Engineer: The target is a bacterial 1,4-alpha-glucan branching enzyme, possibly just one domain: MSPRTHTTSNHEEIKKWAEERKAKPSKVKGTEQDGTSLLRLDFPGYTGENLETITWNEWFEIFDKNKLALLFQEETSEGKKSNFNKIIRKEH

The starting binder is an antibody Fv: VH: QVQLVQSGAEVKKPGASVKVSCKASGYNFTKNIANWVRQAPGQGLEWMGEIHPGEGDAYYDEKFQGRVTMTRDTSISTAYMELSRLRSDDTAVYYCARSPLDLPLILDYWGQGTTVTVSS VL: DIQMTQSPSFLSASVGDRVTITCRASQSILVFLAWYQQKPEKAPKRLIYKFNNLLSGVPSRFSGSGSGTEFTLTISSLQPEDFATYYCQQFWVDPATFGQGTKLEIK

This is the structural model for those sequences.
């Protein structure tokens, strides 16, 4: 793990981190199955045509149901805001 | 057309390090993840980690944490994997493979592989 | 980490046979499983995305099924070019993990 990374399942923390970067809650198109989908965060200028924007309520419903966590980074090695994140299983 | 071309075969002694390169072409290097997967002789595929070339952040499987370093040079669209303190059981073919940033963990294009042999 | 276990590890079959390879996950991966084919001295090639979606150019004799923790790859009528090693891989959560492989040999 990078010493600059953090893990959280807290909705307010995730939403704040994402919105500070103008990211939108998203799912990967074509992965809908049994009320779930692959979750992503869609950042301006980076992610493309395979993502569909959904509401935070929908995003967190899937996120919580599947016991997920966000691994994220505040800053790059150069001290700029980082968009690095991963959707992982919550540890238990 | 998407292409990943890896550096040539290496023979190393136990305790040494190896650095494998993977030059990408035919796609936007910084919008795609470079993964590293190895395969020991007669064995299956083992994911080692990934690097996000835009920011240069790497994420390693627990098994390799502390021995592997993944880097890149965006000016020449090349990813690197360095494995240190080599043991004989690190003998394997090492592959790089691409994942789109918006479809991570999907390994859609693979390099030709680099054979690393660790012997005394 | 999600462990992926394939069965059988080895399968001997003749051209024209129907074969089935099973992949089990240690916890649910819902439907987020891919299948790969690897021929000797070659990199793996992806066959199936999201458990049952064949990639472009993959012959229709290949099919996938399953959900949750159990998935299958079926080849309905083996051809000479199908003798290879097959891997499943989950792409639900990090880190990516593969089954140990199934080597399909000519009888």
């Amino acid at each position: 793990m990078s010493p600059r990374t953090h893990t959280t399942s807290n909705h307010e923390e995730i939403k704040k981190w994402a919105e500070e970067r103008k990211a939108k809650p998203s799912k990967v198109k074509g992965t809908e199955q049994d009320g779930t989908s692959l979750l992503r965060l869609d950042f301006p200028g980076y992610t493309g045509e395979n993502l569909e924007t959904i509401t935070w309520n929908e995003w967190f419903e899937i996120f919580d149901k599947n016991k997920l966590a966000l691994l994220f980074q505040e800053e790059t090695s150069e001290g700029k805001k980082s968009n690095f994140n991963k959707i992982i299983r919550k540890e238990h | 057309q998407v292409q990943l071309v890896q550096s040539g075969a290496e023979v190393k002694k136990p305790g040494a390090s190896v650095k494998v390169s993977c030059k990408a072409s035919g796609y936007n290097f910084t919008k795609n993840i470079a993964n590293w997967v190895r395969q020991a002789p007669g064995q299956g595929l083992e994911w080692m980690g990934e690097i996000h070339p835009g920011e240069g952040d790497a994420y390693y499987d627990e098994k390799f944490q502390g021995r592997v370093t993944m880097t890149r040079d965006t000016s020449i669209s090349t990813a690197y994997m360095e494995l240190s303190r080599l043991r004989s059981d690190d003998t394997a073919v090492y592959y790089c493979a691409r994942s789109p940033l918006d479809l991570p963990l999907i390994l859609d294009y693979w390099g030709q592989g680099t054979t690393v042999t660790v012997s005394s | 980490d999600i462990q992926m276990t394939q069965s059988p590890s080895f399968l001997s079959a003749s051209v024209g046979d129907r074969v089935t390879i099973t992949c089990r996950a240690s916890q649910s991966i819902l439907v987020f499983l891919a299948w790969y084919q690897q021929k000797p001295e070659k990199a793996p090639k992806r066959l199936i995305y999201k458990f049952n979606n064949l990639l472009s150019g993959v012959p229709s004799r290949f099919s996938g099924s399953g959900s949750g923790t159990e998935f299958t790859l079926t080849i309905s009528s083996l051809q000479p070019e199908d003798f290879a090693t097959y891997y499943c891989q989950q792409f639900w959560v990090d880190p990516a993990t593969f089954g140990q492989g199934t080597k399909l040999e000519i009888k």

Where do they meet?

Analyst: On strands carrying Arg40, Leu71 and Lys86 through Arg89, and loops carrying Leu38, Tyr46, Asn50 and Phe84. Binder residues are marked VH or VL, the rest are the target's, and numbering is sequential along each chain. All structures and outcomes here are computed predictions, with nothing measured in a lab.

Engineer: Each mutant builds on the reference, the best design so far. VH Leu101 grazes Tyr46, while VL Trp92 rests against Leu38, Asn66 and Leu68. Which way does predicted affinity move with VH Leu101 to Ser and VL Trp92 to Pro?

Analyst: Downward. The VH Ser101 backbone hydrogen-bonds to Arg40, but VL Pro92 hardly reaches Leu38, and VL Phe91 loses it. Lost packing probably outweighs the new bond.

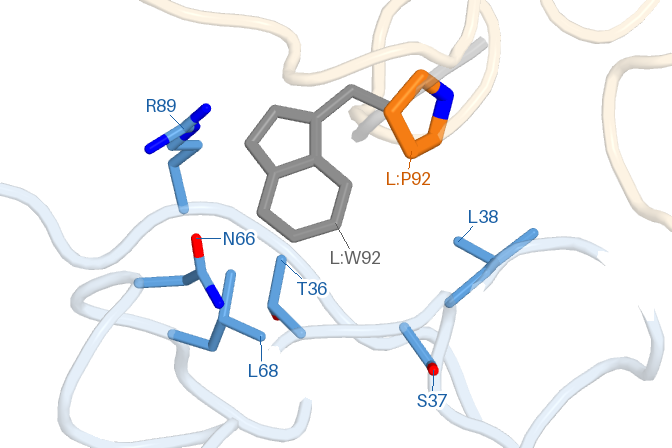
VL Trp92 to Pro, with the old side chain gray, the new one orange, and target residues including Leu38, Asn66 and Leu68 blue. Here and below, any dashes link polar atoms that lie close in one sampled model; some don't hold up in repeat predictions, and the text doesn't count them.

Engineer: VL Gln27 hydrogen-bonds to Arg89, and VL Val93 touches Ile88 and Arg89. Is modelled binding lower or higher after VL Gln27 to Tyr and VL Val93 to Phe?

Analyst: Essentially the same, so the reference stays. VL Tyr27 trades the bond for packing, VL Phe93 adds Leu68, and VH Asp57 loses its bond to Gln73. Gains and losses may cancel.

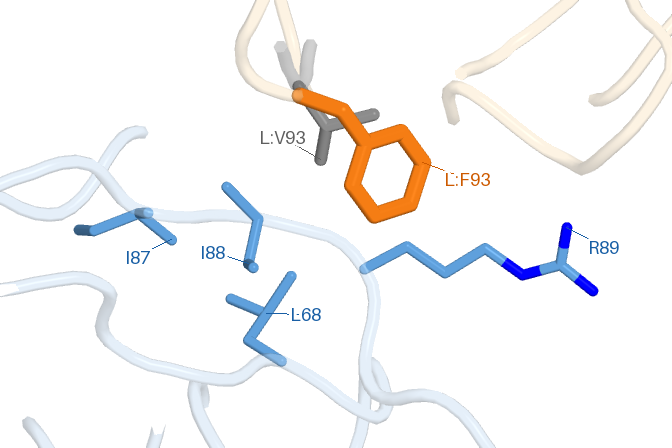
VL Val93 to Phe, with Leu68, Ile88 and Arg89.

Engineer: Is VH Leu101 to Trp, replacing that glancing Tyr46 contact, a predicted improvement?

Analyst: Yes, and it becomes the reference. The tryptophan lies against Phe43 and Tyr46, its broad ring apparently spanning an aromatic patch that leucine scarcely reaches.

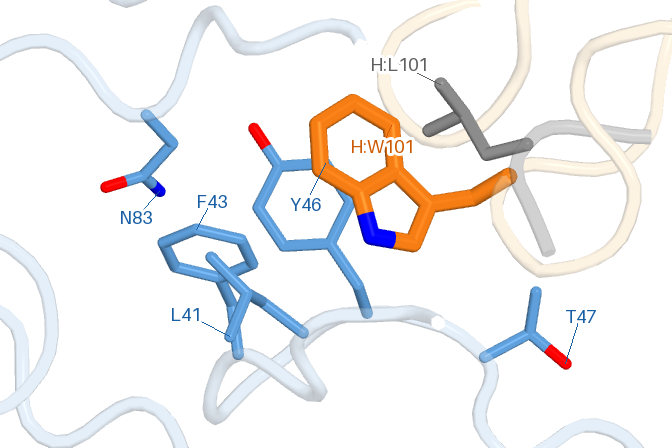
VH Leu101 to Trp, with Phe43 and Tyr46.

Engineer: VL Trp92 still covers Leu38, Asn66 and Leu68. VL Asp94 has a salt bridge to Lys86 and a backbone hydrogen bond with Ile87. Where does expected affinity go with VL Trp92 to Phe and VL Asp94 to Ser?

Analyst: Upward, and both swaps carry forward. VL Phe92 keeps Asn66, VL Ser94 hydrogen-bonds to Lys86 and retains the Ile87 bond, and the VL Ser28 backbone gains a bond to Arg89. Smaller side chains may seat CDR-L3 better, though neither swap can be credited alone.

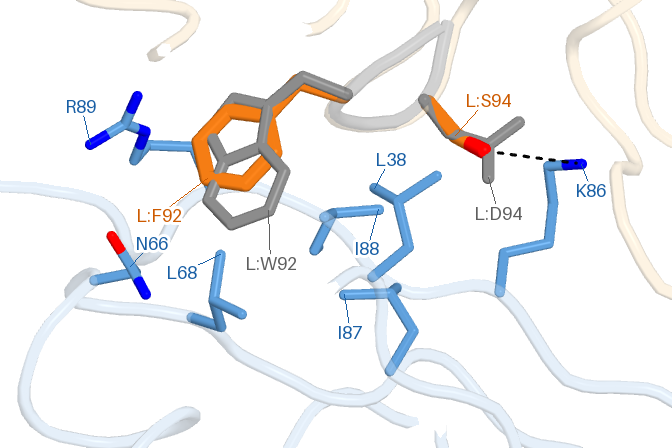
VL Trp92 to Phe and VL Asp94 to Ser, with Asn66, Lys86 and Ile87.

Engineer: VL Ser28 has that backbone bond, and VL Val31 touches Gln33. Is computed binding lower or higher after VL Ser28 to Glu and VL Val31 to Leu?

Analyst: Neither. Both contacts persist, plausibly because a backbone bond depends little on the side chain and leucine packs much like valine.

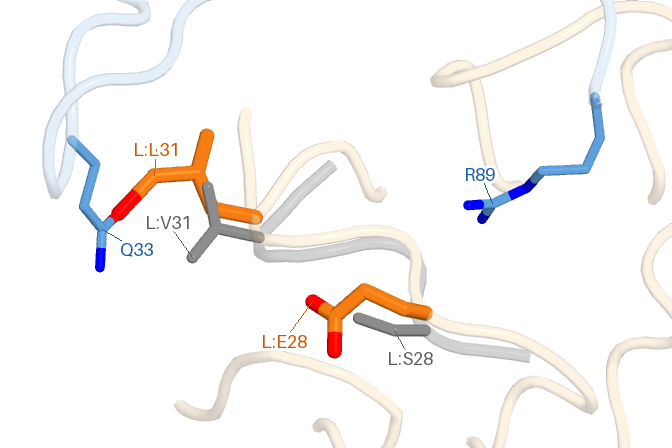
VL Ser28 to Glu and VL Val31 to Leu, with Gln33 and Arg89.

Engineer: VH Pro104 leans on Arg40, and VL Phe32 on Thr31, Ser37 and Leu38. Is VH Pro104 to Glu with VL Phe32 to Leu predicted to beat the reference?

Analyst: No, they are roughly equal. VH Glu104 keeps Arg40 and adds a salt bridge to Lys86, perhaps offset by VL Leu32 losing Ser37 and VL Val93 losing Ile88.

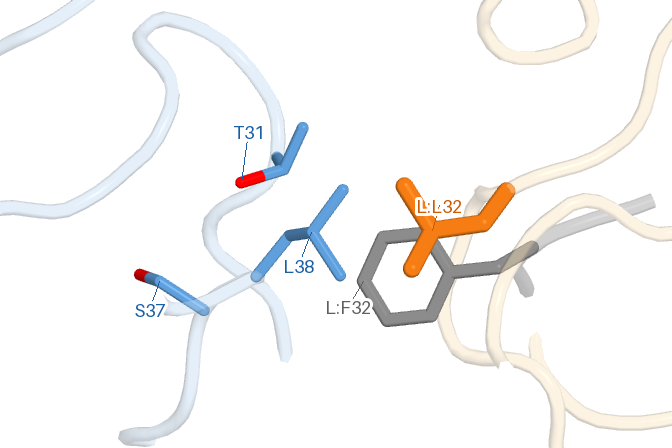
VL Phe32 to Leu, with Thr31, Ser37 and Leu38.

Engineer: VH Leu103 touches Val28. Which way does modelled affinity move with VH Leu103 to Trp?

Analyst: Downward. The ring keeps Val28 and adds Thr31 and Leu38, so the contacts don't explain the decline.

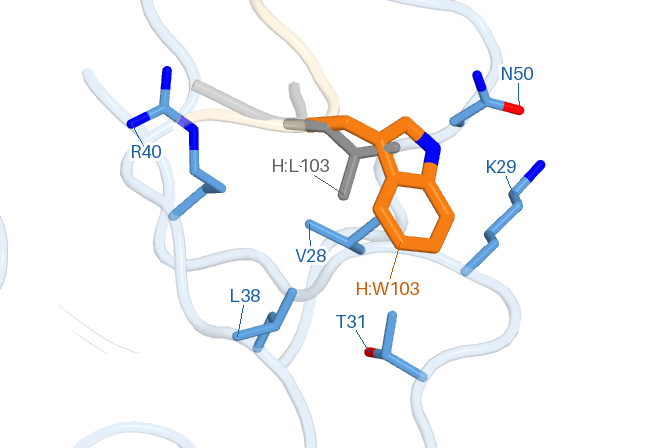
VH Leu103 to Trp, with Val28, Thr31 and Leu38.

Engineer: VH Asp102 sits against Asn50 and Leu51, hydrogen-bonding to the former's side chain and backbone. VL Lys50 bonds to the Gly30 backbone. Is predicted binding lower or higher after VH Asp102 to Glu and VL Lys50 to His?

Analyst: Far lower. VH Glu102 loses the Asn50 backbone bond, VL His50 trades Gly30 for Thr31 packing, and VL Ser94 loses its Ile87 bond. Losing these backbone anchors may be the cause, and either swap could be responsible.

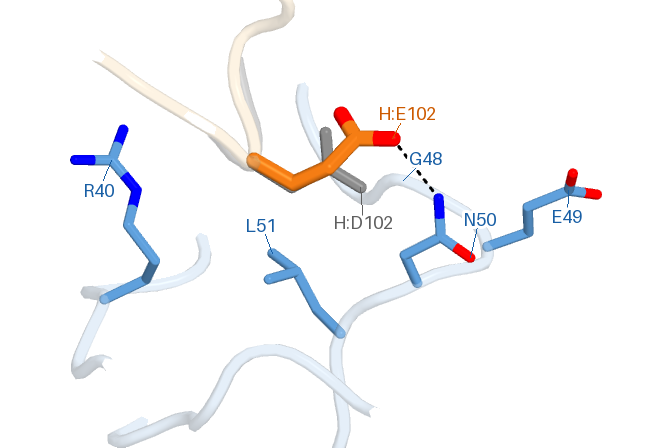
VH Asp102 to Glu, with Asn50 and Leu51.

Engineer: VH Trp101 covers Phe43 and Tyr46, while VH Asp102 holds Asn50. Is VH Trp101 to Tyr with VH Asp102 to Asn an expected improvement?

Analyst: No, a step backward. VH Tyr101 keeps only Tyr46, and VH Asn102 leaves Asn50 for bonds to Arg40 and Thr47. The smaller ring may cover the aromatic patch less well.

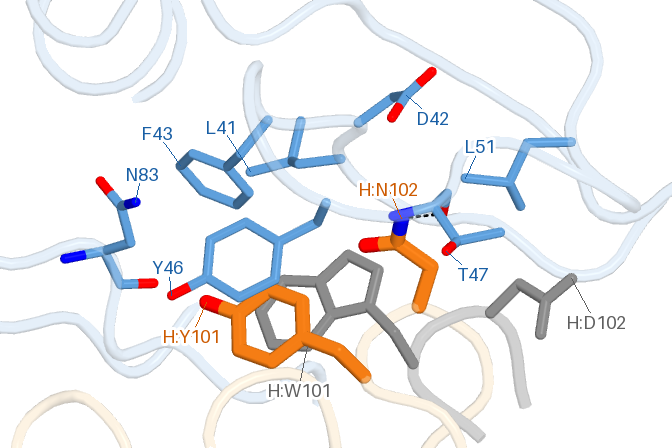
VH Trp101 to Tyr and VH Asp102 to Asn, with Phe43, Tyr46 and Thr47.

Engineer: On that same patch, where does computed affinity go with VH Trp101 to Glu alone?

Analyst: Downward. Glutamate touches Tyr46 but misses Phe43, and a charged side chain probably suits these rings poorly.

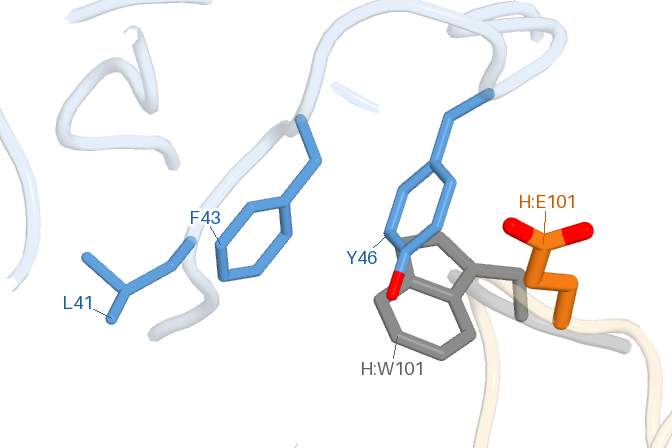
VH Trp101 to Glu, with Leu41, Phe43 and Tyr46.

Engineer: VL Ser94 bonds to Lys86 and Ile87. Is expected binding lower or higher after VL Ser94 to Leu?

Analyst: Much lower. Leucine touches Lys86 and Ile88, but both bonds disappear. Its bulk likely holds the two backbones apart.

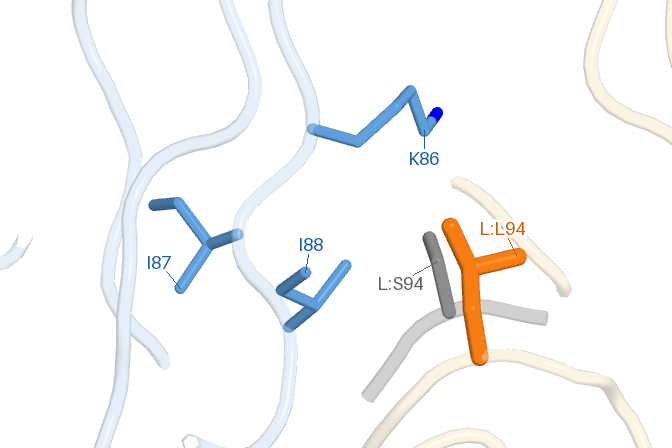
VL Ser94 to Leu, with Lys86, Ile87 and Ile88.

Engineer: VH Tyr59 lies against Leu71, Phe84 and Lys86, and VL Phe92 against Asn66. Is VH Tyr59 to Lys with VL Phe92 to Ile a predicted improvement?

Analyst: No, a large step backward. VH Lys59 sits near Lys86, VL Ile92 has no stable contact, and the binder shifts position. Charge repulsion and lost aromatic packing may both contribute.

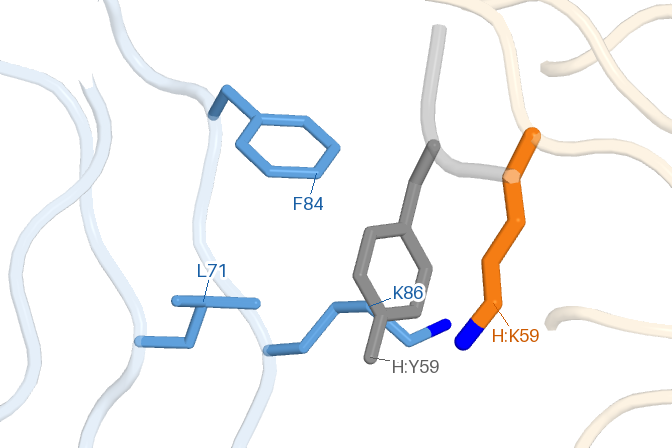
VH Tyr59 to Lys, with Leu71, Phe84 and Lys86.

Engineer: VH Asp57 forms a salt bridge with Arg4 and a hydrogen bond with Gln73, while VL Ser94 holds Lys86 and Ile87. Which way does modelled affinity move with VH Asp57 to Trp and VL Ser94 to Ala?

Analyst: It stays put. VH Trp57 settles against Phe84 and Lys86 instead. VL Ala94 loses the Lys86 hydrogen bond but keeps the one with Ile87, suggesting the backbone pairing matters more.

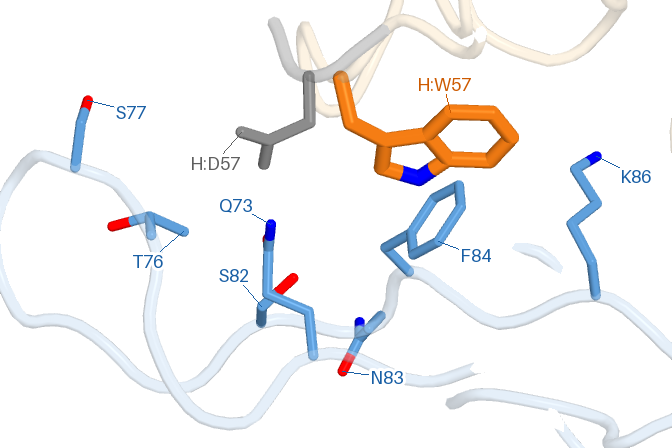
VH Asp57 to Trp, with Gln73, Phe84 and Lys86.

Engineer: VH Gly54 has no consistent contact, and VH Asp102 engages Asn50 and Leu51. Is computed binding lower or higher after VH Gly54 to Lys and VH Asp102 to Tyr?

Analyst: Higher, making this mutant the reference. VH Lys54 bonds to the Gly45 backbone and touches Tyr46, which VH Glu55 now engages too. VH Tyr102 keeps the packing without the hydrogen bonds. A fuller grip around Tyr46 may help, but the swaps' effects aren't separated.

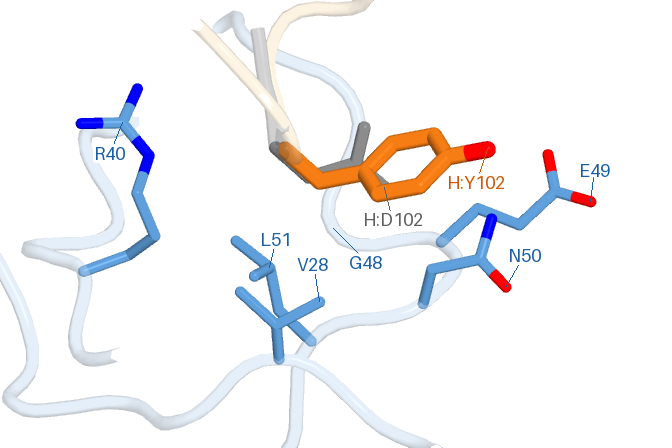
VH Asp102 to Tyr, with Arg40, Asn50 and Leu51.

Engineer: VH Thr30 only brushes Tyr46. Is VH Thr30 to Val predicted to improve on the reference?

Analyst: No, it is about equal. Valine also just brushes Tyr46, so the position seems peripheral.

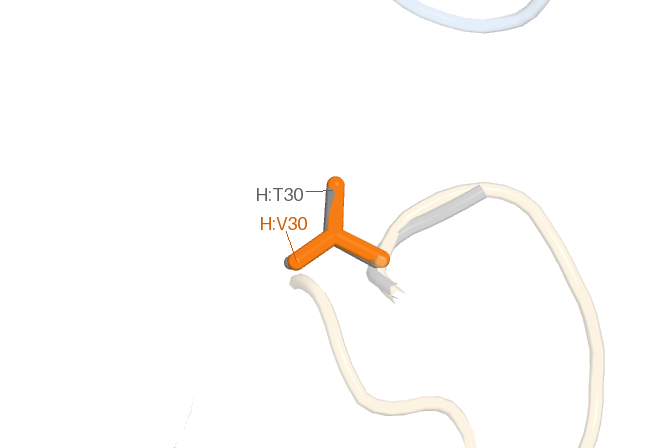
VH Thr30 to Val, with no target residue near enough to draw.

Engineer: Which design comes out best?

Analyst: The one combining VH Gly54 to Lys, VH Leu101 to Trp, VH Asp102 to Tyr, VL Trp92 to Phe and VL Asp94 to Ser. Its interface is confidently modelled, and its predicted binding is far better than the starting design's: VH: QVQLVQSGAEVKKPGASVKVSCKASGYNFTKNIANWVRQAPGQGLEWMGEIHPKEGDAYYDEKFQGRVTMTRDTSISTAYMELSRLRSDDTAVYYCARSPWYLPLILDYWGQGTTVTVSS VL: DIQMTQSPSFLSASVGDRVTITCRASQSILVFLAWYQQKPEKAPKRLIYKFNNLLSGVPSRFSGSGSGTEFTLTISSLQPEDFATYYCQQFFVSPATFGQGTKLEIK

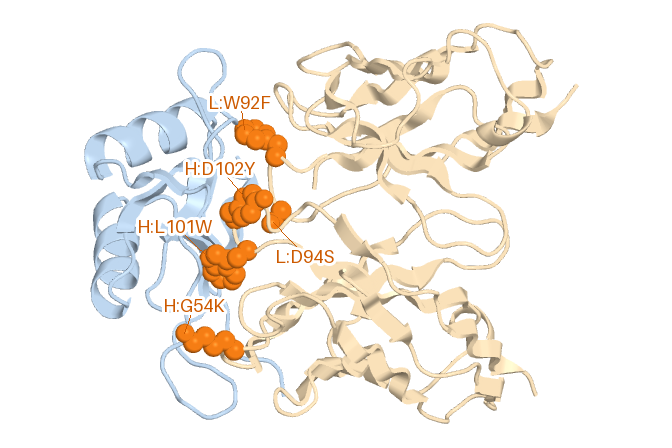
The final complex, target pale blue and binder pale orange, with side chains changed from the start as orange spheres.

Engineer: What does this target want from a binder?

Analyst: The predictions favor tryptophan at VH 101 beside Tyr46, the only gain traced to a single swap. They favor a small residue at VL 94 that preserves backbone pairing with Ile87. On evidence from paired swaps, they also favor aromatics at VH 59 against Phe84 and VL 92 against Asn66, and lysine at VH 54 together with tyrosine at VH 102.

They argue against bulk at VL 94, tryptophan at VH 103 and glutamate at VH 101. Less certainly, they discourage positive charge beside Lys86, proline at VL 92, and combining VH Glu102 with VL His50.